Client: The target is the exodeoxyribonuclease 7 small subunit from Leuconostoc: MSETKTFEDKLQQLEGIVSELEKGDRPLETALADFQTGVGLVKELQGTLKHAEETLAKVMSDDDKLTDLELTND

The starting antibody Fv is: VH: EVQLVQSGAEVKKPGESLKISCKGSGYMFTLYPIGWVRQMPGKGLEWMGYILSIFGIIRYSEKFKVQVTISADKSISTAYLQWSSLKASDTAMYYCARGVYGSGYLPTFDVWGQGTLVTVSS VL: DIVMTQTPLSLSVTPGQPASISCRSSQSLEDSDGYNYLHWYLQKPGQSPQLLIYEVSNRFSGVPDRFSGSGSGTDFTLKISRVEAEDVGVYYCMQTIQLPLTFGQGTKVEIK

Folding the sequences together gives this model.
């Protein structure tokens, strides 16, 4: 839940940075800072995805009978 | 599981065009660079360039910049390496590889495709 | 371009014995953050390259602990504490401190 929400927020922020860079009307210094911020977000998102994958694998292996509510609400 | 599957081997003549593909699966394709690496027969590895498709960012090794085009189609999780006019010296194995960022801002390559052998002979 | 020079270019090792491969770069691979951006790959015969060690000394997932890396600046070493038959292949160092990304010329490891 919080991982999904955080992931979507960061992805949305990243998409906003891409949109601003595509406009091409920003000072060089600002464009460079936005690019560095964008790569930083990519690094965070890669890490978040890896952690989520590891957590999901553990939950599925530790509980053969996951509650139907948890499965259906996702 | 994370996989990169490349298109099959190609036998071509000088002057012909070619586009080879690298399809990623099992991960969010656009968040990971795809790099292209050449290995000439009996030789070592050479980095050709990479694409980070969420940004539409492409970086080339200067050696390959005018010789090939790197692109991607995000909708089918596929990266491409393309020649407009092949030369016999383009005969090589071509690998794609998935990029991951560690502590820095340039990628290392953690998952590799099986390779595409390109043979160019007259 | 940063030139990566490996020595030796070829190694023939008795099974169970150690092996050591050196990688020297033409420029420092240490950034202002203190990290060294040097990585090691293995290409087994007939296979794609595989990541062994990233950022000098970190073993990639599934890599046996007989592989270890060390070094800083311009001088780096990969060690295999006890070579096994599955370790044969060509080892490459690679740097990611600057573009273009560059590999060493490779070190072929064989079993005697």
């Amino acid at each position: 839940m919080s991982e999904t929400k955080t992931f979507e927020d960061k992805l949305q922020q990243l998409e906003g940075i891409v949109s601003e860079l595509e406009k091409g009307d920003r000072p060089l210094e600002t464009a460079l800072a936005d690019f560095q911020t964008g790569v930083g977000l990519v690094k965070e998102l890669q890490g978040t995805l890896k952690h989520a994958e590891e957590t999901l694998a553990k939950v599925m292996s530790d509980d053969d009978k996951l509650t139907d509510l948890e499965l259906t609400n996702d | 599981e994370v996989q990169l599957v490349q298109s099959g081997a190609e036998v071509k003549k000088p002057g012909e065009s070619l586009k080879i593909s690298c399809k990623g699966s099992g991960y969010m394709f656009t968040l990971y660079p795809i790099g292209w690496v050449r290995q000439m027969p009996g030789k070592g590895l050479e980095w050709m360039g990479y694409i980070l498709s969420i940004f539409g960012i492409i970086r080339y090794s200067e050696k390959f910049k005018v010789q090939v085009t790197i692109s991607a189609d995000k909708s089918i999780s596929t990266a491409y390496l393309q020649w407009s006019s092949l030369k016999a010296s383009d005969t090589a194995m071509y690998y794609c590889a998935r990029g991951v960022y560690g502590s820095g801002y340039l990628p290392t390559f953690d998952v590799w495709g099986q390779g595409t052998l390109v043979t160019v002979s007259s | 371009d940063i030139v990566m020079t490996q020595t030796p270019l070829s190694l023939s090792v008795t099974p169970g014995q150690p092996a050591s491969i050196s990688c020297r770069s033409s420029q420092s691979l240490e950034d202002s953050d203190g990290y060294n951006y040097l990585h090691w790959y293995l290409q087994k015969p007939g296979q794609s390259p595989q990541l062994l060690i990233y950022e000098v000394s970190n073993r990639f997932s599934g890599v046996p602990d007989r592989f270890s890396g060390s070094g800083s600046g311009t001088d780096f070493t990969l060690k295999i504490s006890r070579v096994e038959a599955e370790d044969v292949g060509v080892y490459y160092c690679m740097q990611t401190i600057q573009l273009p990304l560059t590999f060493g010329q490779g070190t072929k490891v064989e079993i005697k």

How does it sit?

Consultant: Every structure and outcome here is a prediction, with no measurement behind it. Numbering is sequential along each chain, and I call antibody residues heavy or light.

The heavy loops lie across the target's helices. Heavy M28, L31, I54, F55 and I57 cover a hydrophobic surface including target F7, L14, V18, F35, L45 and L49. Heavy L31, Y32 and Y101 gather around target Q46. The backbones of heavy S103 and G104 hydrogen-bond to target K43, while heavy Y105 rests against target V39.

Client: Is the heavy Y32→T variant predicted to bind more strongly or more weakly than this baseline?

Consultant: More weakly. The tyrosine leans on target Q46, and threonine may be too short to replace it. The variant has no reliable placement, so its contacts are unknown.

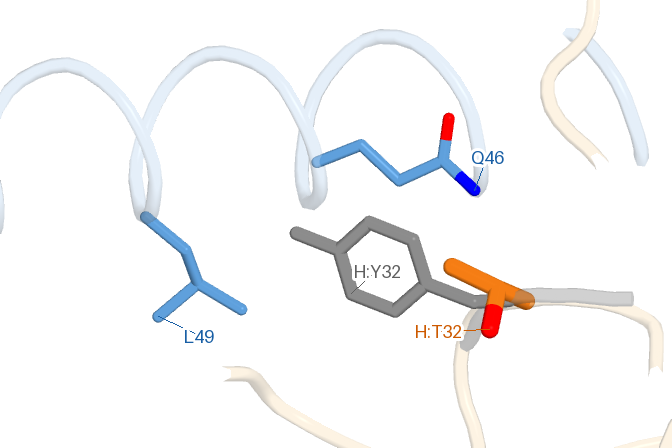
Heavy Y32→T is shown with the old side chain gray, the new one orange, and target Q46 and L49 blue. Throughout, dashed lines are the polar contacts of just the one model drawn; a bond that most other predictions lack is treated as absent in the text.

Client: Does heavy Y101→F leave predicted binding unchanged?

Consultant: Yes, essentially. The ring trades target V39 for Q46, keeping V42, K43 and the backbone hydrogen bond to Q46. The hydroxyl appears dispensable, but ties are not carried forward.

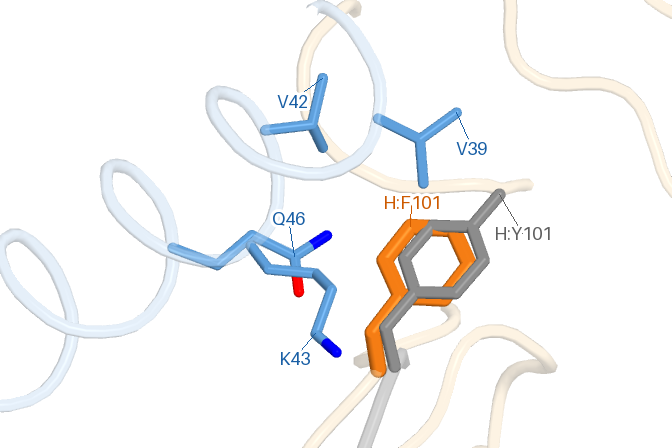
Heavy Y101→F is shown with target V39, V42, K43 and Q46.

Client: Is heavy Y32→I/G99→Q predicted to improve on the baseline?

Consultant: No, it is a step backward. Heavy Y32 rests on target Q46, which heavy G99 only grazes. The variant cannot be placed confidently, and neither swap can be blamed alone.

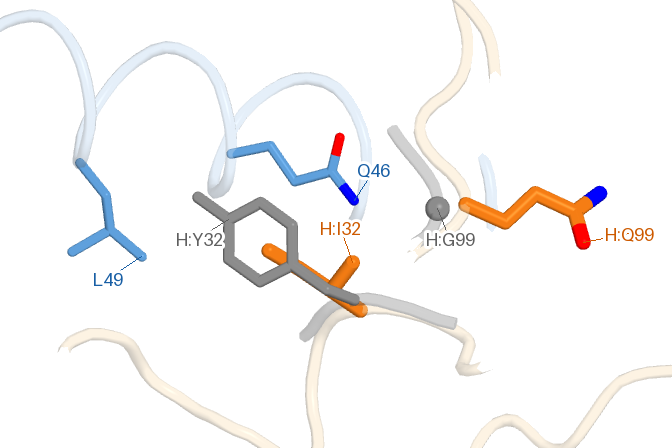
Heavy Y32→I/G99→Q is laid onto the earlier design's pose beside target Q46 and L49.

Client: Is heavy L31→I/Y32→I a stronger or weaker binder?

Consultant: Weaker, by prediction. Heavy L31 ordinarily meets target L45 and bonds to Q46 through its backbone; the new contacts are uncertain. Losing heavy Y32 again may matter, though this pair does not isolate it.

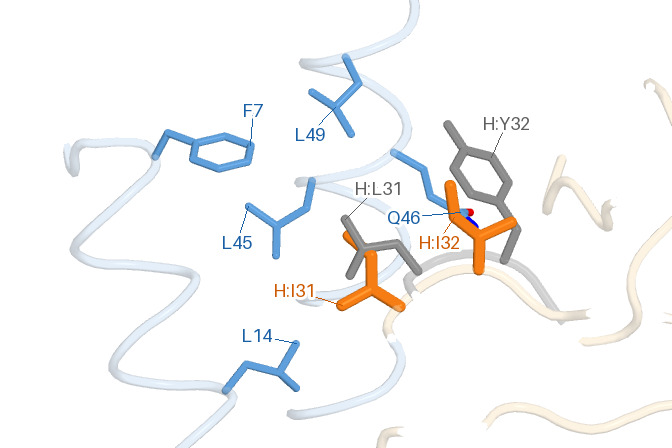
Heavy L31→I/Y32→I appears near target L45, Q46 and L49.

Client: Does heavy G102→F leave binding unchanged?

Consultant: Yes, computed binding is about the same. Both residues merely brush target K43, so the added ring finds little to hold.

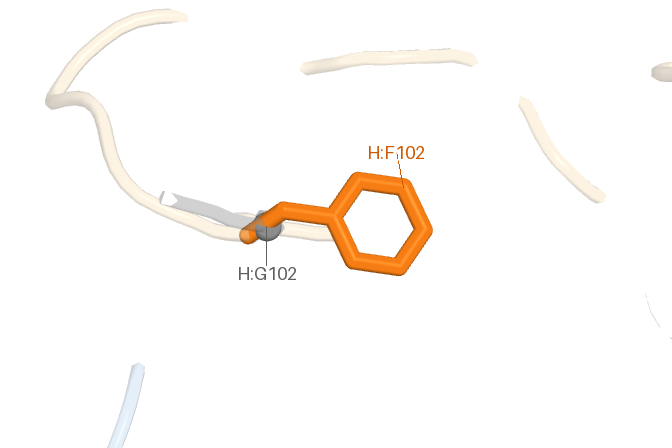
Heavy G102→F is shown with no target residue close enough to draw.

Client: Should we expect an improvement from heavy F55→Y?

Consultant: No, a step backward. Phenylalanine nestles among target L14, V18, G38 and V39. A hydroxyl may be costly to bury in that nonpolar patch, although there is no dependable pose to confirm it.

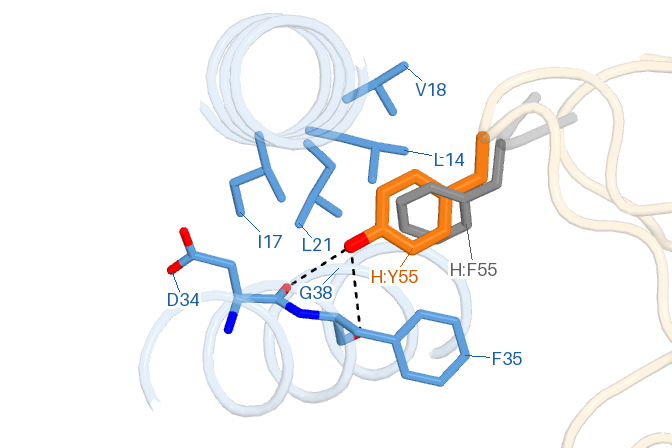
Heavy F55→Y is shown among target L14, V18, F35 and G38.

Client: Is heavy M28→Y predicted to be stronger or weaker?

Consultant: Neither, about on par. Both side chains lie against target F7 and L49, suggesting that either a flexible hydrophobic chain or a ring can cover them.

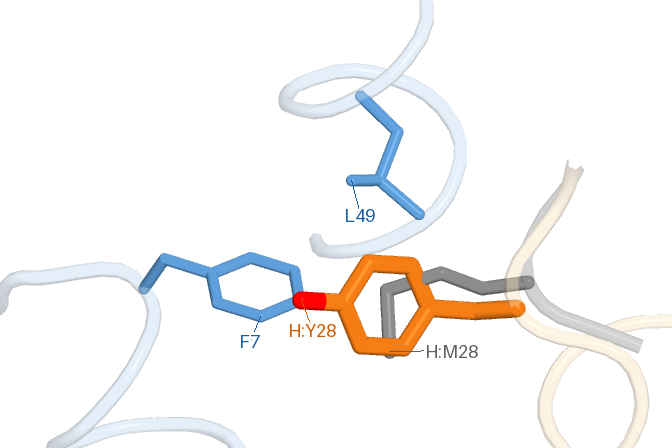
Heavy M28→Y appears beside target F7 and L49.

Client: Does modelled binding stay the same with heavy G104→N?

Consultant: Yes, roughly. The backbone hydrogen bond to target K43 gives way to a glancing contact, and heavy Y101 exchanges target V39 for Q46. That bond seems not to be essential.

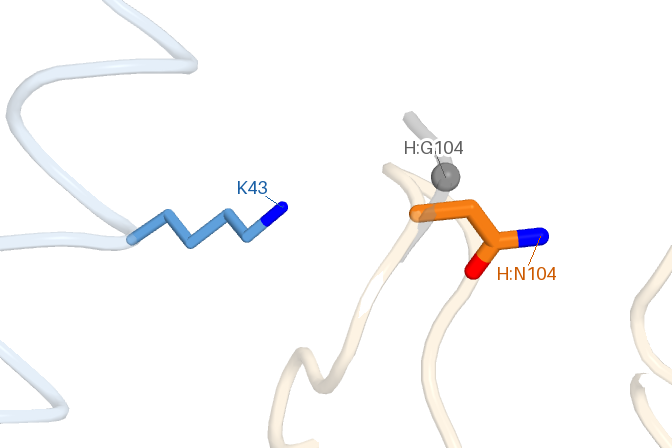
Heavy G104→N is shown with target K43.

Client: Is heavy R59→V a predicted improvement?

Consultant: No, roughly equal. Arginine only skims target F35, and valine makes no lasting contact, so this position looks peripheral. Heavy F55 also loses target V39, at no evident cost.

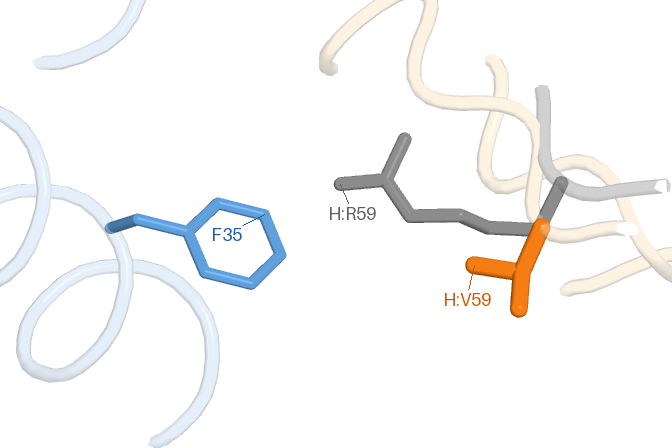
Heavy R59→V appears near target F35.

Client: Is heavy I57→D stronger or weaker than the baseline?

Consultant: Stronger in the prediction, and it becomes the baseline. Aspartate lies against target F35 as isoleucine does. Heavy Y32 gains target L49, and heavy Y101 moves from target V39 to Q46. The loops may settle better, but the local contact does not explain the gain.

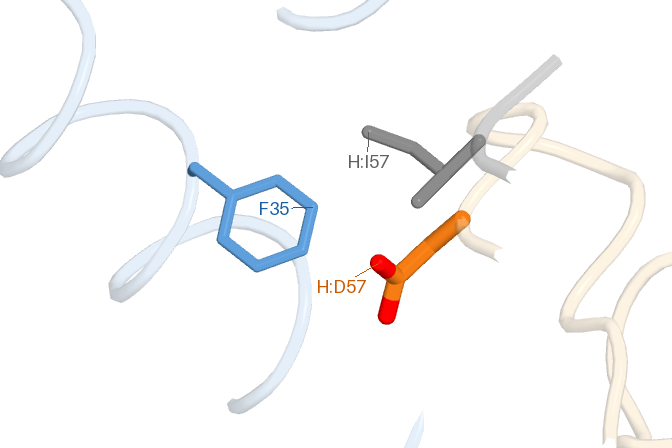
Heavy I57→D is shown beside target F35.

Client: Does heavy L52→M/D57→W leave binding unchanged?

Consultant: No, predicted binding goes down. In the baseline, heavy L52 grazes target V42 and heavy D57 meets target F35; the variant has no trustworthy pose. Tryptophan might crowd the site, but methionine could also be responsible.

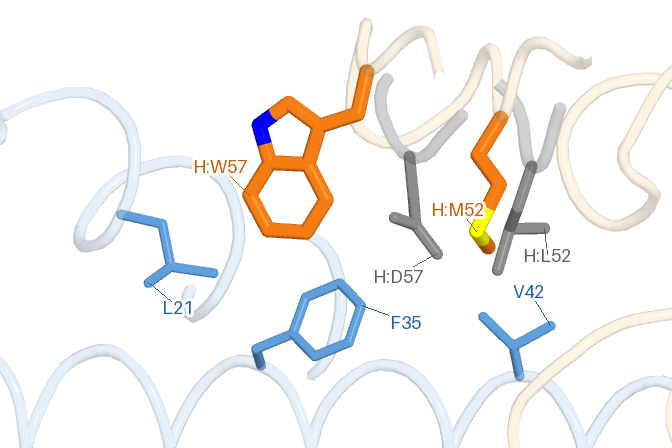
Heavy L52→M/D57→W appears with target L21, F35 and V42.

Client: Is heavy F55→L/light F60→E predicted to be an improvement?

Consultant: Yes, and both swaps join heavy D57 in the baseline. Leucine keeps target L14, G38 and V39 but gives up V18, L21 and F35, and heavy D57 also leaves target F35. Neither residue at light 60 contacts the target steadily here. These contacts do not account for the gain, and neither swap earns sole credit.

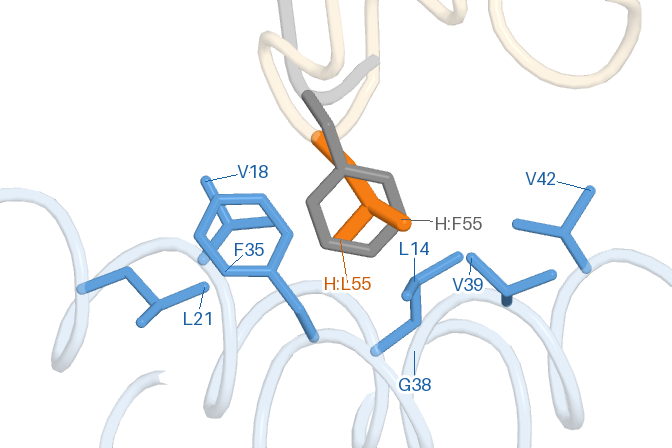
Heavy F55→L is shown among target L14, V18, G38 and V39.

Client: Is heavy M28→I/L55→Y a stronger or weaker binder?

Consultant: Far weaker, as modelled. The baseline residues cover target F7 and L49, and L14, G38 and V39, respectively; their replacements cannot be placed reliably. This fits the earlier setback with tyrosine at heavy 55, though isoleucine may contribute.

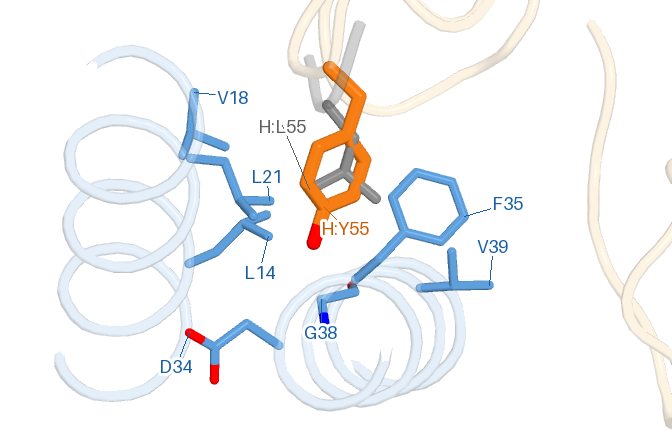
Heavy L55→Y appears among target L14, V18, G38 and V39.

Client: On this baseline, does heavy Y101→F leave predicted binding unchanged?

Consultant: Yes, about unchanged, so tyrosine stays. Phenylalanine loses target V39 but retains V42, K43 and Q46, including the backbone bond. Heavy Y105 picks up target V39, and heavy D57 regains target F35. Again the hydroxyl seems unnecessary.

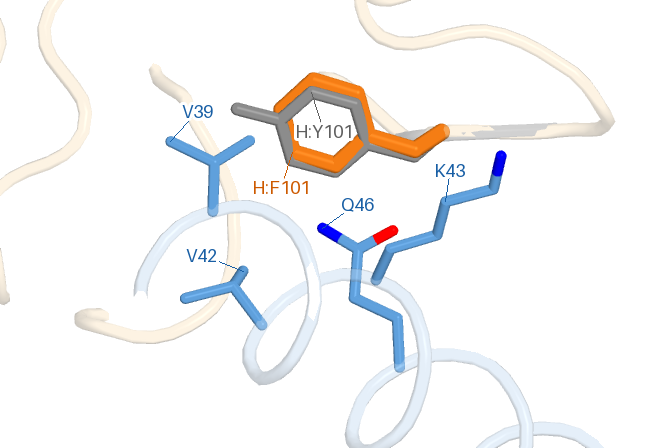
Heavy Y101→F appears beside target V39, V42, K43 and Q46.

Client: Is heavy G104→Y expected to improve on the baseline?

Consultant: No, it is a step backward. The backbone bond to target K43 becomes a faint touch, although heavy D57 regains target F35. Asparagine loses the same bond harmlessly on the earlier baseline, so tyrosine's bulk is the likelier problem.

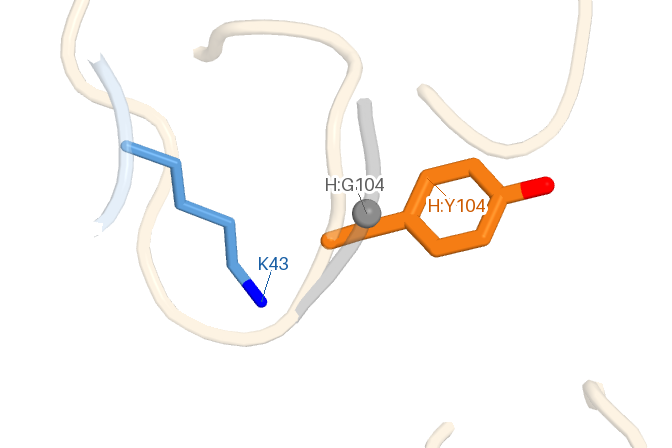
Heavy G104→Y is shown near target K43.

Client: Is heavy Y32→H stronger or weaker?

Consultant: It is predicted to be weaker. Histidine stays against target Q46 and adds a hydrogen bond to it, and heavy D57 recovers target F35. However, histidine misses target L49, suggesting that tyrosine's larger ring matters more than the extra bond.

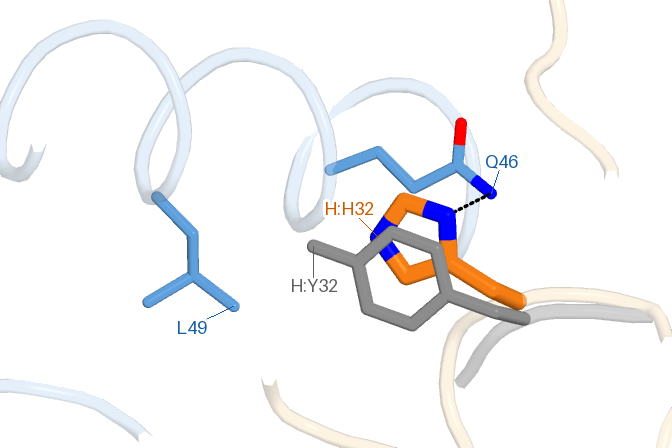
Heavy Y32→H appears with target Q46 and L49.

Client: Does heavy Y105→D leave binding unchanged?

Consultant: No, predicted binding goes up sharply, and the swap is kept. Where tyrosine rests against target K43, aspartate forms a salt bridge with it. The pose shifts: heavy framework K74 pairs with target E22, and heavy D57 returns to target F35. Against that, heavy Y101 loses target V42, and heavy R98 approaches the similarly positive target K50. Charge pairing plausibly drives the gain, perhaps helped by the repositioning.

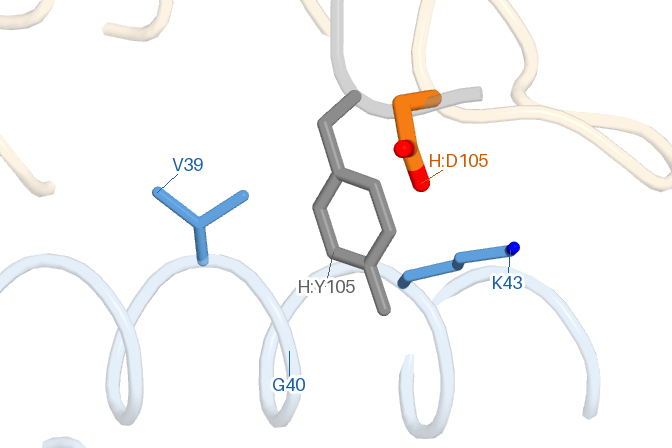
Heavy Y105→D is shown with target V39, G40 and K43.

Client: Which design is best overall?

Consultant: The one carrying heavy F55→L/I57→D/Y105→D and light F60→E: VH: EVQLVQSGAEVKKPGESLKISCKGSGYMFTLYPIGWVRQMPGKGLEWMGYILSILGDIRYSEKFKVQVTISADKSISTAYLQWSSLKASDTAMYYCARGVYGSGDLPTFDVWGQGTLVTVSS VL: DIVMTQTPLSLSVTPGQPASISCRSSQSLEDSDGYNYLHWYLQKPGQSPQLLIYEVSNRESGVPDRFSGSGSGTDFTLKISRVEAEDVGVYYCMQTIQLPLTFGQGTKVEIK

It is predicted to bind far better than the start, with a confidently modelled interface. In this pose, light E60 and heavy D110 form salt bridges with target K50. Target E53 pairs with heavy R98 and hydrogen-bonds to heavy Y32, although it also lies near the negative heavy D110.

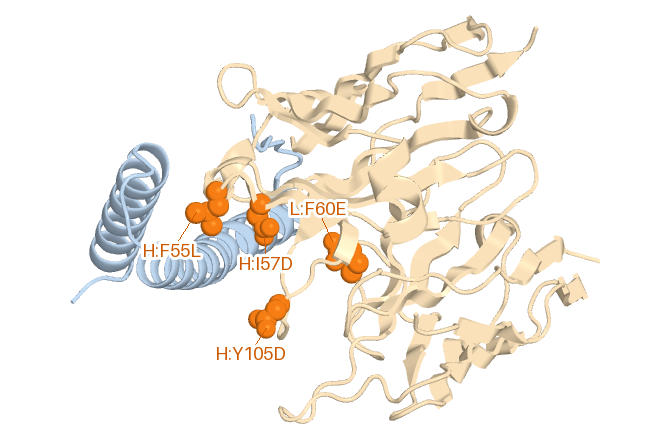
The whole final complex shows the target in pale blue, the binder in pale orange, and side chains that differ from the start as orange spheres.

Client: What does this target want from a binder?

Consultant: The predictions favor hydrophobic cover combined with matched charges. Heavy 28, 31, 52, 54 and 55 supply nonpolar side chains for target F7, L14, V39, V42, L45 and L49, with tyrosine also tolerated at heavy 28. Around target Q46, they favor tyrosine at heavy 32, either tyrosine or phenylalanine at heavy 101, and backbone hydrogen bonds.

Aspartate at heavy 105, facing target K43, gives the largest predicted gain. Aspartate is also favored at heavy 57, for less clear reasons. Acidic partners for target K50 and basic ones for E22 and E53 complete the interface, though their separate contributions are unknown.

The predictions argue against smaller residues at heavy 32, tyrosine at heavy 55, a bulky ring at heavy 104, and the heavy L52→M/D57→W combination.